Editing a minibinder against a Bacteroidaceae signal peptidase

The starting design is a 94-residue helical minibinder, set against a mostly hydrophobic surface of an S26 family signal peptidase from Bacteroidaceae. All structures and binding effects described here come from computation, and none has been measured in a laboratory.

Target sequence, possibly one domain of the protein: MRKIPNELFFSRVEAEIAGGRPVRFRLKGWSMFPLLRDGRDEVVLYPCTEDELQPMDVVLFRYNGRHVLHRIIRREGTRLYIRGDGSFVAREQCTVADVVGKVRFVIRPSGKVLSVSSRRWRLPGMLWNRMGIFRNPLLRILRCLAG

Starting binder sequence: EEEEEEEEEEEEEEEEEDDEKMKKVMKMLKKFMKKLKKSIKKGGDDPEELFKKFMKKLRKAMKGFSEEEVEILKAFIKIMTKEKISELKAKAKQ

A model of the two together, with the target as the first chain:
């Protein structure tokens, strides 16, 4: 069952970011689970310069004709190595020029606003990405329990 | 002209043993998460007591894992558990 012309929506997001305006939108999909959850969380995407992009940032980037919201794992010059928090194997590479914007805030269903500079955001992200051999088995468990 | 995937082959046997230890830890975690969900929904056991009890069992089951691995998993589970309890409190106030 197909739903949602996601690329029409993201074309509008690109236009707003190019105009210098932040964009708030609801997360869809499981690729940033468990830290950002489908239908639960909203993110606020901000314009950013290429120099602002660093590991652990969550970014919207162009990839193979689509838009993807995933985490920068490592940066080498202008090349970004990227992975969704909820991806088991899949990885992406892109350049800093492919990035549309970066997430600055997360909004929980309670209305609570969480800055990505805060410890409450950064600590879980760091732990998840340093989970090592536990990451994928834990991801399976968490997805099973959420569905 | 051949490839080099050889460096990873020598770790396969260690990974299989870790896999079994890992499976045990993950079973315990899954069971804990189910119990926590029940406690939150039905008001059975105190979620804080479930968490404390689980963390003791987890420490024992993780003999043989590095201290870093133990601490990272523990810290993440603690954060997740705190979030679930907070969700319950917020839902109960609605």
């Amino acid at each position: 069952m197909r739903k949602i012309p996601n690329e029409l929506f993201f074309s509008r997001v690109e236009a707003e970011i190019a105009g210098g305006r932040p964009v708030r939108f609801r997360l869809k999909g499981w690729s940033m689970f468990p830290l950002l959850r489908d239908g639960r969380d909203e993110v606020v995407l901000y314009p950013c310069t290429e120099d602002e992009l660093q590991p652990m940032d969550v970014v919207l980037f162009r990839y193979n004709g689509r838009h993807v919201l995933h985490r920068i794992i490592r940066r080498e010059g202008t090349r970004l190595y990227i992975r969704g928090d909820g991806s088991f194997v899949a990885r992406e590479q892109c350049t800093v020029a492919d990035v549309v914007g970066k997430v600055r805030f997360v909004i929980r269903p309670s209305g609570k606003v969480l800055s990505v500079s805060s410890r409450r955001w950064r600590l879980p992200g760091m732990l998840w990405n340093r989970m090592g051999i536990f990451r994928n088995p834990l991801l399976r468990i968490l997805r099973c329990l959420a569905g | 002209e051949e490839e080099e995937e050889e460096e990873e082959e020598e770790e396969e046997e260690e990974e299989e043993e870790d896999d079994e230890k890992m499976k045990k830890v993950m079973k315990m975690l899954k069971k804990f998460m189910k119990k926590l969900k029940k406690s939150i929904k039905k008001g059975g056991d105190d979620p804080e007591e479930l968490f404390k009890k689980f963390m003791k069992k987890l420490r024992k089951a993780m003999k043989g894992f590095s201290e870093e691995e133990v601490e990272i998993l523990k810290a993440f589970i603690k954060i997740m558990t705190k979030e679930k309890i907070s969700e319950l409190k917020a839902k109960a106030k609605q």

The binder's first helix lies along the target from I133 to L145, where binder K37 makes a backbone hydrogen bond. M62 in the second helix and F65 in the following loop meet target F134. The third helix covers target L123, P124, L127, W128, R130 and M131, and its E83 and E87 form salt bridges with target R108 and R40. Each mutant is made from, and compared with, the best design so far, called the parent.

1. Problem: Binder E69, in the third helix, rests against target F134. What happens when E69Q removes its charge but keeps its shape?

Solution: The mutant is far inferior by the score, and the parent stays. It cannot be placed reliably on the target, so there are no new contacts to compare. An amide might seem a gentler neighbor for an aromatic ring than a carboxylate, and the old contact does not explain the loss.

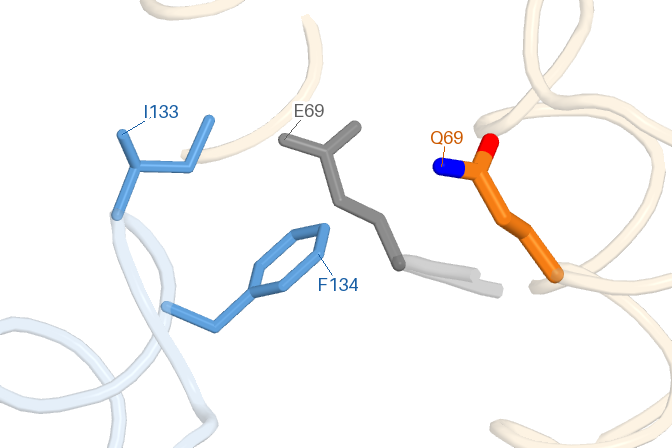
E69Q is laid onto the parent's pose near target I133 and F134, with the old side chain gray, the new one orange and target residues blue. These views use one predicted model apiece and draw its polar contacts as dashes; some don't hold up in repeat predictions, and the text doesn't count them.

2. Problem: Binder I72, in the third helix, lies against target L127, R130 and M131. How does the larger, aromatic side chain of I72Y fare?

Solution: It outperforms the parent in silico, and Y72 is carried forward. Tyrosine keeps the same partners, while binder E69 gains contact with target M131 and G132, and binder V70 with target F134. The benefit may come from a closer seating of this part of the helix.

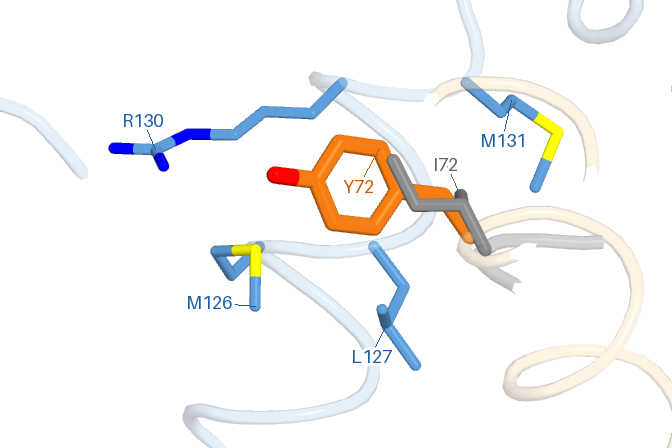
I72Y is shown with target M126, L127, R130 and M131.

3. Problem: Binder E69 now touches target M131, G132 and F134. How does the nonpolar leucine of E69L do among them?

Solution: The edit is predicted to be severely damaging and is dropped. No dependable arrangement of the complex emerges. Leucine looks like a chemical match for methionine and phenylalanine, but nonpolar neighbors are evidently not enough to recommend it.

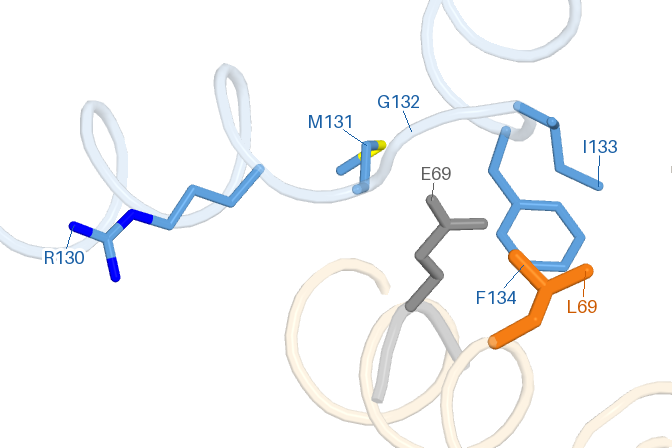
E69L is overlaid on the parent's pose beside target R130, M131, G132 and F134.

4. Problem: What follows when E69K reverses the charge at the same binder position?

Solution: The calculation strongly disfavors it, so E69 remains. Glutamate's contacts with target M131, G132 and F134 give way to an uncertain placement of the binder. Repulsion from nearby target R130 is conceivable, but could not account for the neutral replacements.

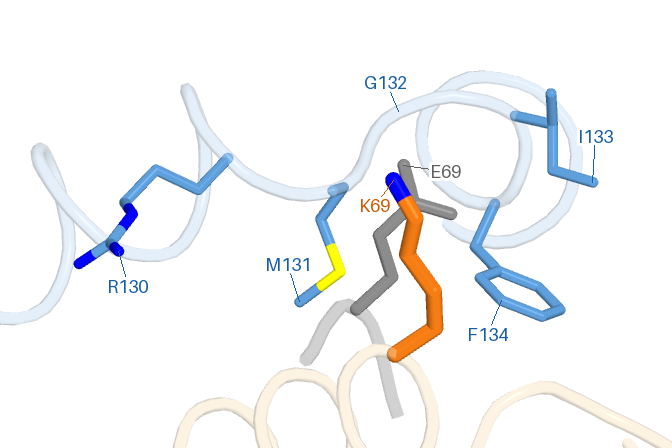
E69K appears beside target R130, M131, G132 and F134.

5. Problem: Binder K34, in the first helix, leans on target L145. What does K34Y do there?

Solution: The edit is predicted to be tolerated, with no clear gain, and is not adopted. Tyrosine finds no lasting partner on the target. Since the contact with L145 disappears at little cost, it is probably a minor one.

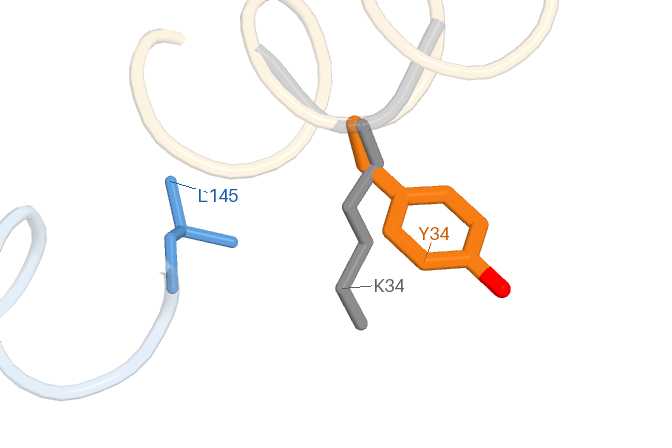
K34Y is shown with target L145.

6. Problem: Y72T replaces the binder's tyrosine with a small, branched side chain that also bears a hydroxyl. Does the size matter?

Solution: The mutant is about level with the parent by the score, and Y72 stays. Threonine still reaches target L127, R130 and M131, although binder E69 loses target M131 and G132, and binder M33 loses target L142. A large ring appears unnecessary, and the extra E69 contacts seem unlikely to be the whole reason for tyrosine's advantage.

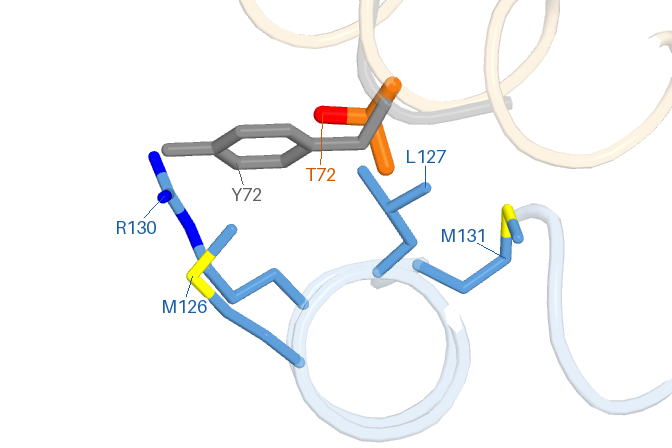
Y72T is shown with target M126, L127, R130 and M131.

7. Problem: Y72F keeps the binder's ring and removes only the hydroxyl. What is the effect?

Solution: The modelled interaction gets much weaker, and the edit is discarded. Where tyrosine lay against target L127, R130 and M131, the mutant has no trustworthy fit. Tyrosine and threonine both do better than isoleucine and phenylalanine, which suggests that a polar group helps beside target R130. No hydrogen bond from either hydroxyl is identified, so this remains an inference.

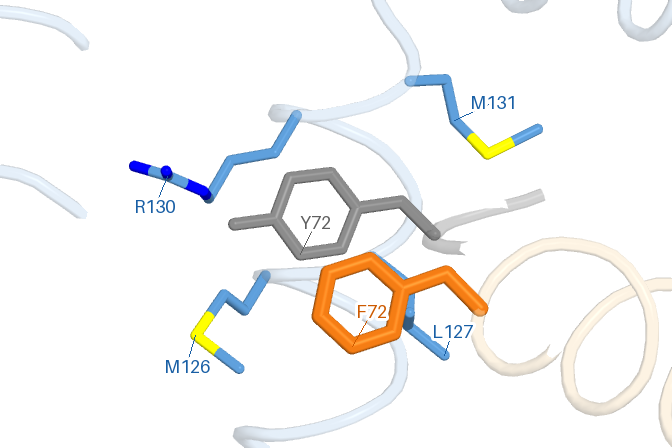
Y72F appears with target M126, L127, R130 and M131.

8. Problem: Binder F65 sits in the loop before the third helix, against target I133 and F134. How does the complex respond to F65A?

Solution: The mutant underperforms by a wide margin in silico, so F65 is retained. Alanine touches the same residues, but binder M22 loses target I133 and binder M33 loses target L142. A methyl group buries much less surface than a ring, and the ring may also brace the first helix. Keeping the same partners does not guarantee the same quality of packing.

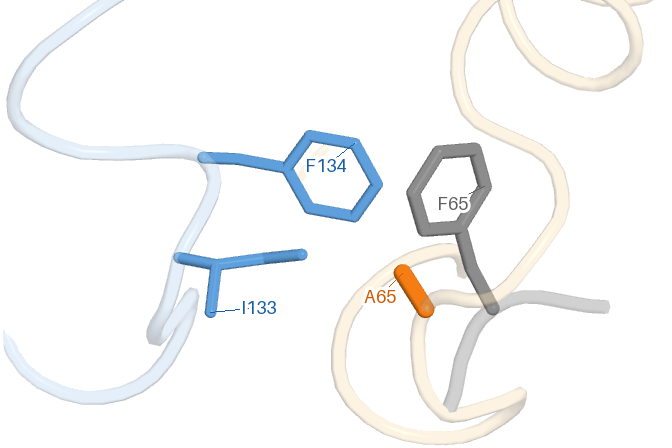
F65A is shown with target I133 and F134.

9. Problem: Binder L29, in the first helix, meets target L138 in the starting design. What comes of enlarging it with L29W?

Solution: The result is far inferior by the score, and L29 stays. The binder no longer takes a well-defined position on the target. A rigid indole may be too bulky for the space leucine occupies, though no reliable structure confirms a clash.

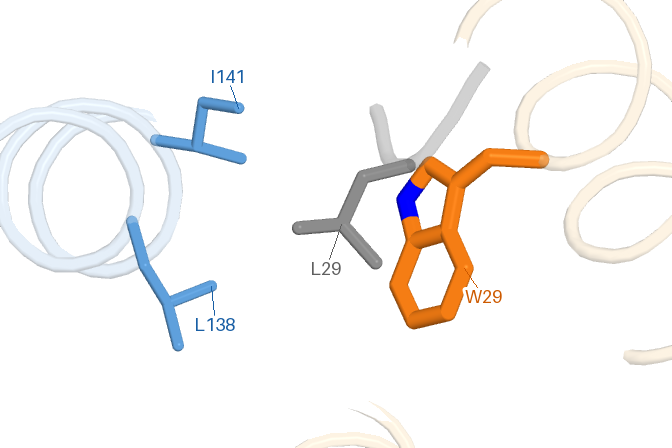
L29W is laid onto the parent's pose near target L138 and I141.

10. Problem: Binder A75, in the third helix, touches target L127. What does removing its methyl group through A75G do?

Solution: This edit is heavily disfavored by the calculation and is left behind. The mutant's placement is unresolved. Glycine gives up the nonpolar contact with L127 and tends to destabilize helices, and either effect could be responsible.

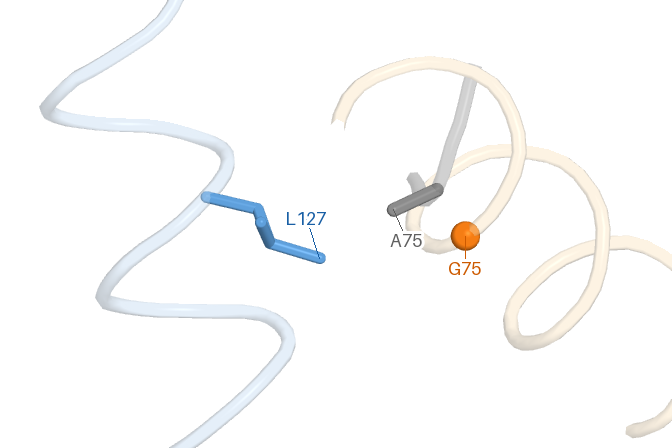
A75G is overlaid on the parent's pose beside target L127.

11. Problem: Binder F76, in the third helix, contacts target L35, P124, L127, W128, M131 and L138. How does the smaller but still hydrophobic F76V perform?

Solution: The predicted damage is large, and the parent keeps F76. No credible docking is found for the mutant. Valine is probably too short to span this hydrophobic cluster, and its branching near the backbone is also less suited to a helix.

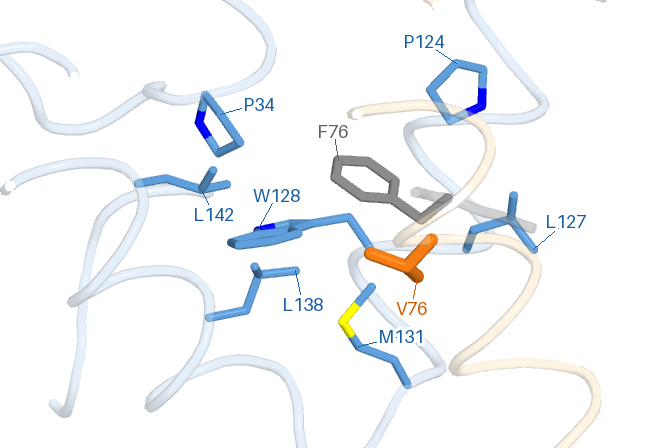
F76V is laid onto the parent's pose among target P34, P124, L127, W128, M131, L138 and L142.

12. Problem: Binder K30, in the first helix, lies against target I141. What happens with K30L?

Solution: The modelled interaction gets stronger, and L30 joins the parent. Leucine contacts target L145 in place of I141, while binder K34 loses target L145 and binder M33 loses target L142. The gain despite these losses suggests that an uncharged, nonpolar side chain suits this greasy stretch better than lysine.

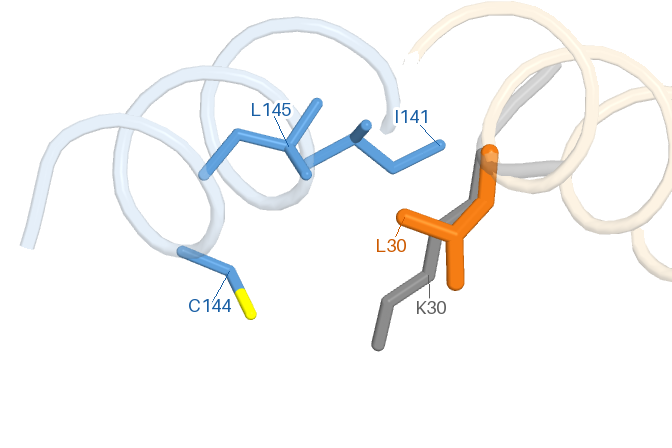
K30L is shown with target I141, C144 and L145.

13. Problem: Binder M62, in the second helix, rests on target F134. What difference does the conservative edit M62L make?

Solution: The mutant is superior by the score and becomes the parent. F134 remains the partner, so the contacts alone do not explain the gain. Leucine is less flexible than methionine and may present a better-prepared surface to the ring.

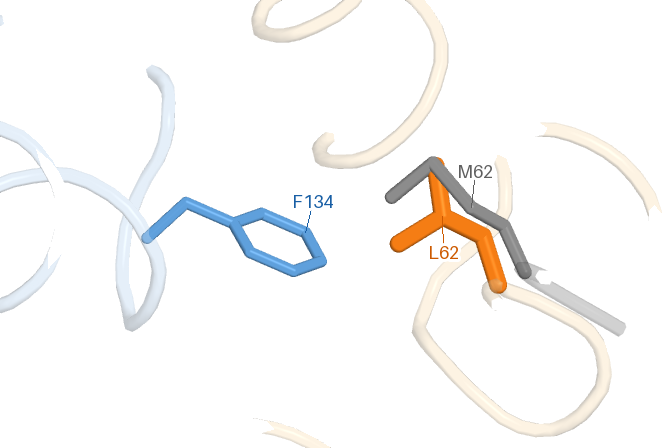
M62L is shown with target F134.

14. Problem: Binder E4, in the acidic N-terminal tail, has no persistent contact with the target. What does a large aromatic group do there in E4W?

Solution: The calculation is essentially indifferent, and the edit is not kept. Tryptophan only grazes target A90, away from the main interface. Such a glancing touch from a probably mobile tail seems to add little.

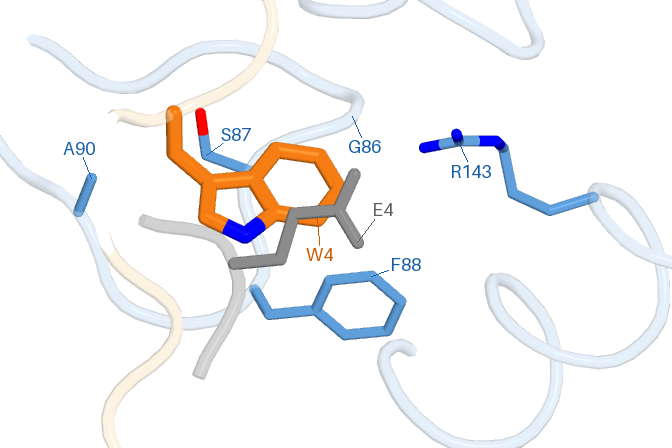
E4W is shown, with the parent laid onto the mutant's pose, near target G86, S87, F88, A90 and R143.

15. Problem: E7L swaps a charge for a nonpolar group farther along the binder's tail. How does it compare?

Solution: It performs much like the parent in silico, so E7 stays. Neither glutamate nor leucine holds a contact with the target, which presumably leaves the added hydrophobic surface nothing to bury against.

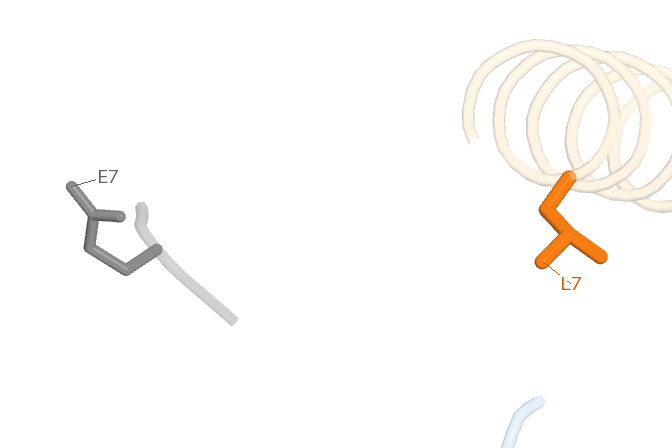
E7L is shown with the parent laid onto the mutant's pose, and no target residue is near enough to be drawn.

16. Problem: In a parent that now carries L30 and L62, what does E69R do at the binder position facing target M131, G132 and F134?

Solution: Arginine is predicted to be tolerated but brings no clear advantage, and E69 is retained. It hydrogen-bonds to the backbone of target R130 and lies against R130, M131 and F134, while binder Y72 loses target M126. Negative charge is therefore not essential in this parent. The new bond may compensate for losing glutamate, but glutamine, leucine and lysine were tested in earlier parents, so the background could also matter.

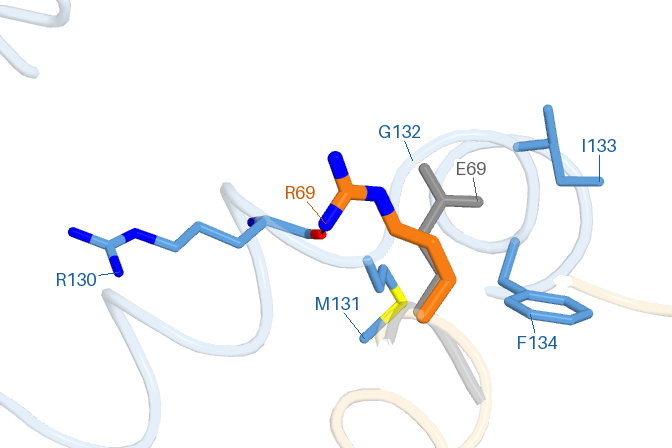
E69R appears beside target R130, M131, G132 and F134.

17. Problem: Binder M22, in the first helix, touches target I133, F134 and P137. What is the effect of shortening it with M22V?

Solution: The modelled interaction is about unchanged, and M22 stays. Valine keeps target F134 and P137 but loses I133, suggesting that methionine's extra reach contributes little.

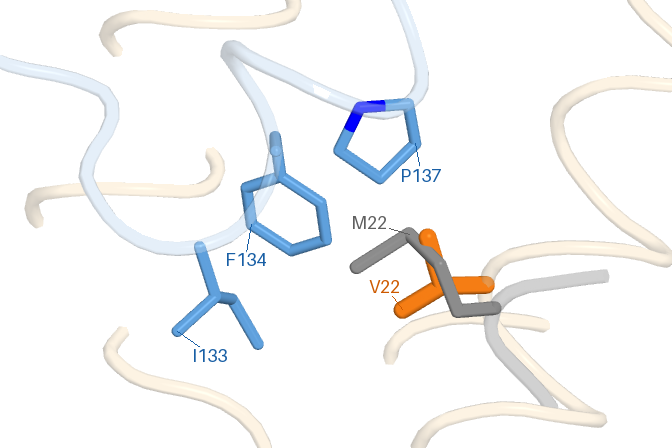
M22V is shown with target I133, F134 and P137.

The best design overall is the mutant from problem 13, which combines I72Y, K30L and M62L. It is far superior to the starting design by the score, and its interface is predicted with confidence.

Final binder sequence: EEEEEEEEEEEEEEEEEDDEKMKKVMKMLLKFMKKLKKSIKKGGDDPEELFKKFMKKLRKALKGFSEEEVEYLKAFIKIMTKEKISELKAKAKQ

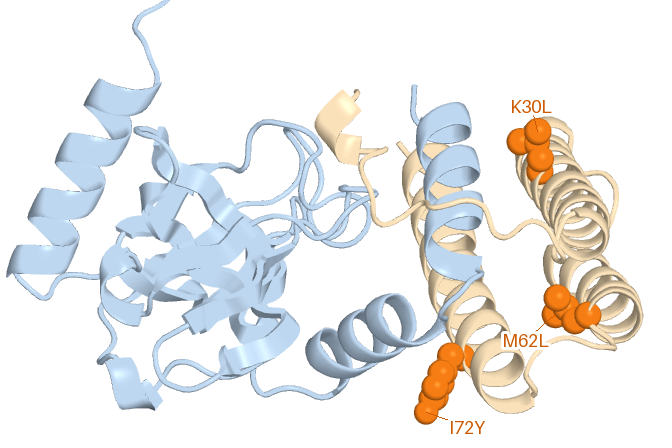
The whole final complex has the target in pale blue, the binder in pale orange and the side chains that differ from the start as orange spheres.

What does this target want from a binder? The predictions favor close nonpolar coverage of its surface from L123 to L145. On the binder, they favor phenylalanine at 76 in the cluster around target L127, W128 and M131, with alanine at 75 beside it. Around target F134 they favor phenylalanine at 65 and leucine at 62, and leucine at 30 suits target I141 and L145, both of which it touches in the final model. Binder M26, M33, V70, L73, I79 and M80 complete this surface but are untested, while the starting salt bridges are absent from the final interface.

Near target R130, the predictions favor some polarity in the binder: tyrosine or threonine at 72, and glutamate at 69, with arginine a comparable option in the final background. They argue against shrinking binder F65 or F76, glycine at 75, tryptophan at 29, phenylalanine at 72, and glutamine, leucine or lysine at 69. The edits tried at binder positions 22 and 34 and in the acidic tail make little predicted difference.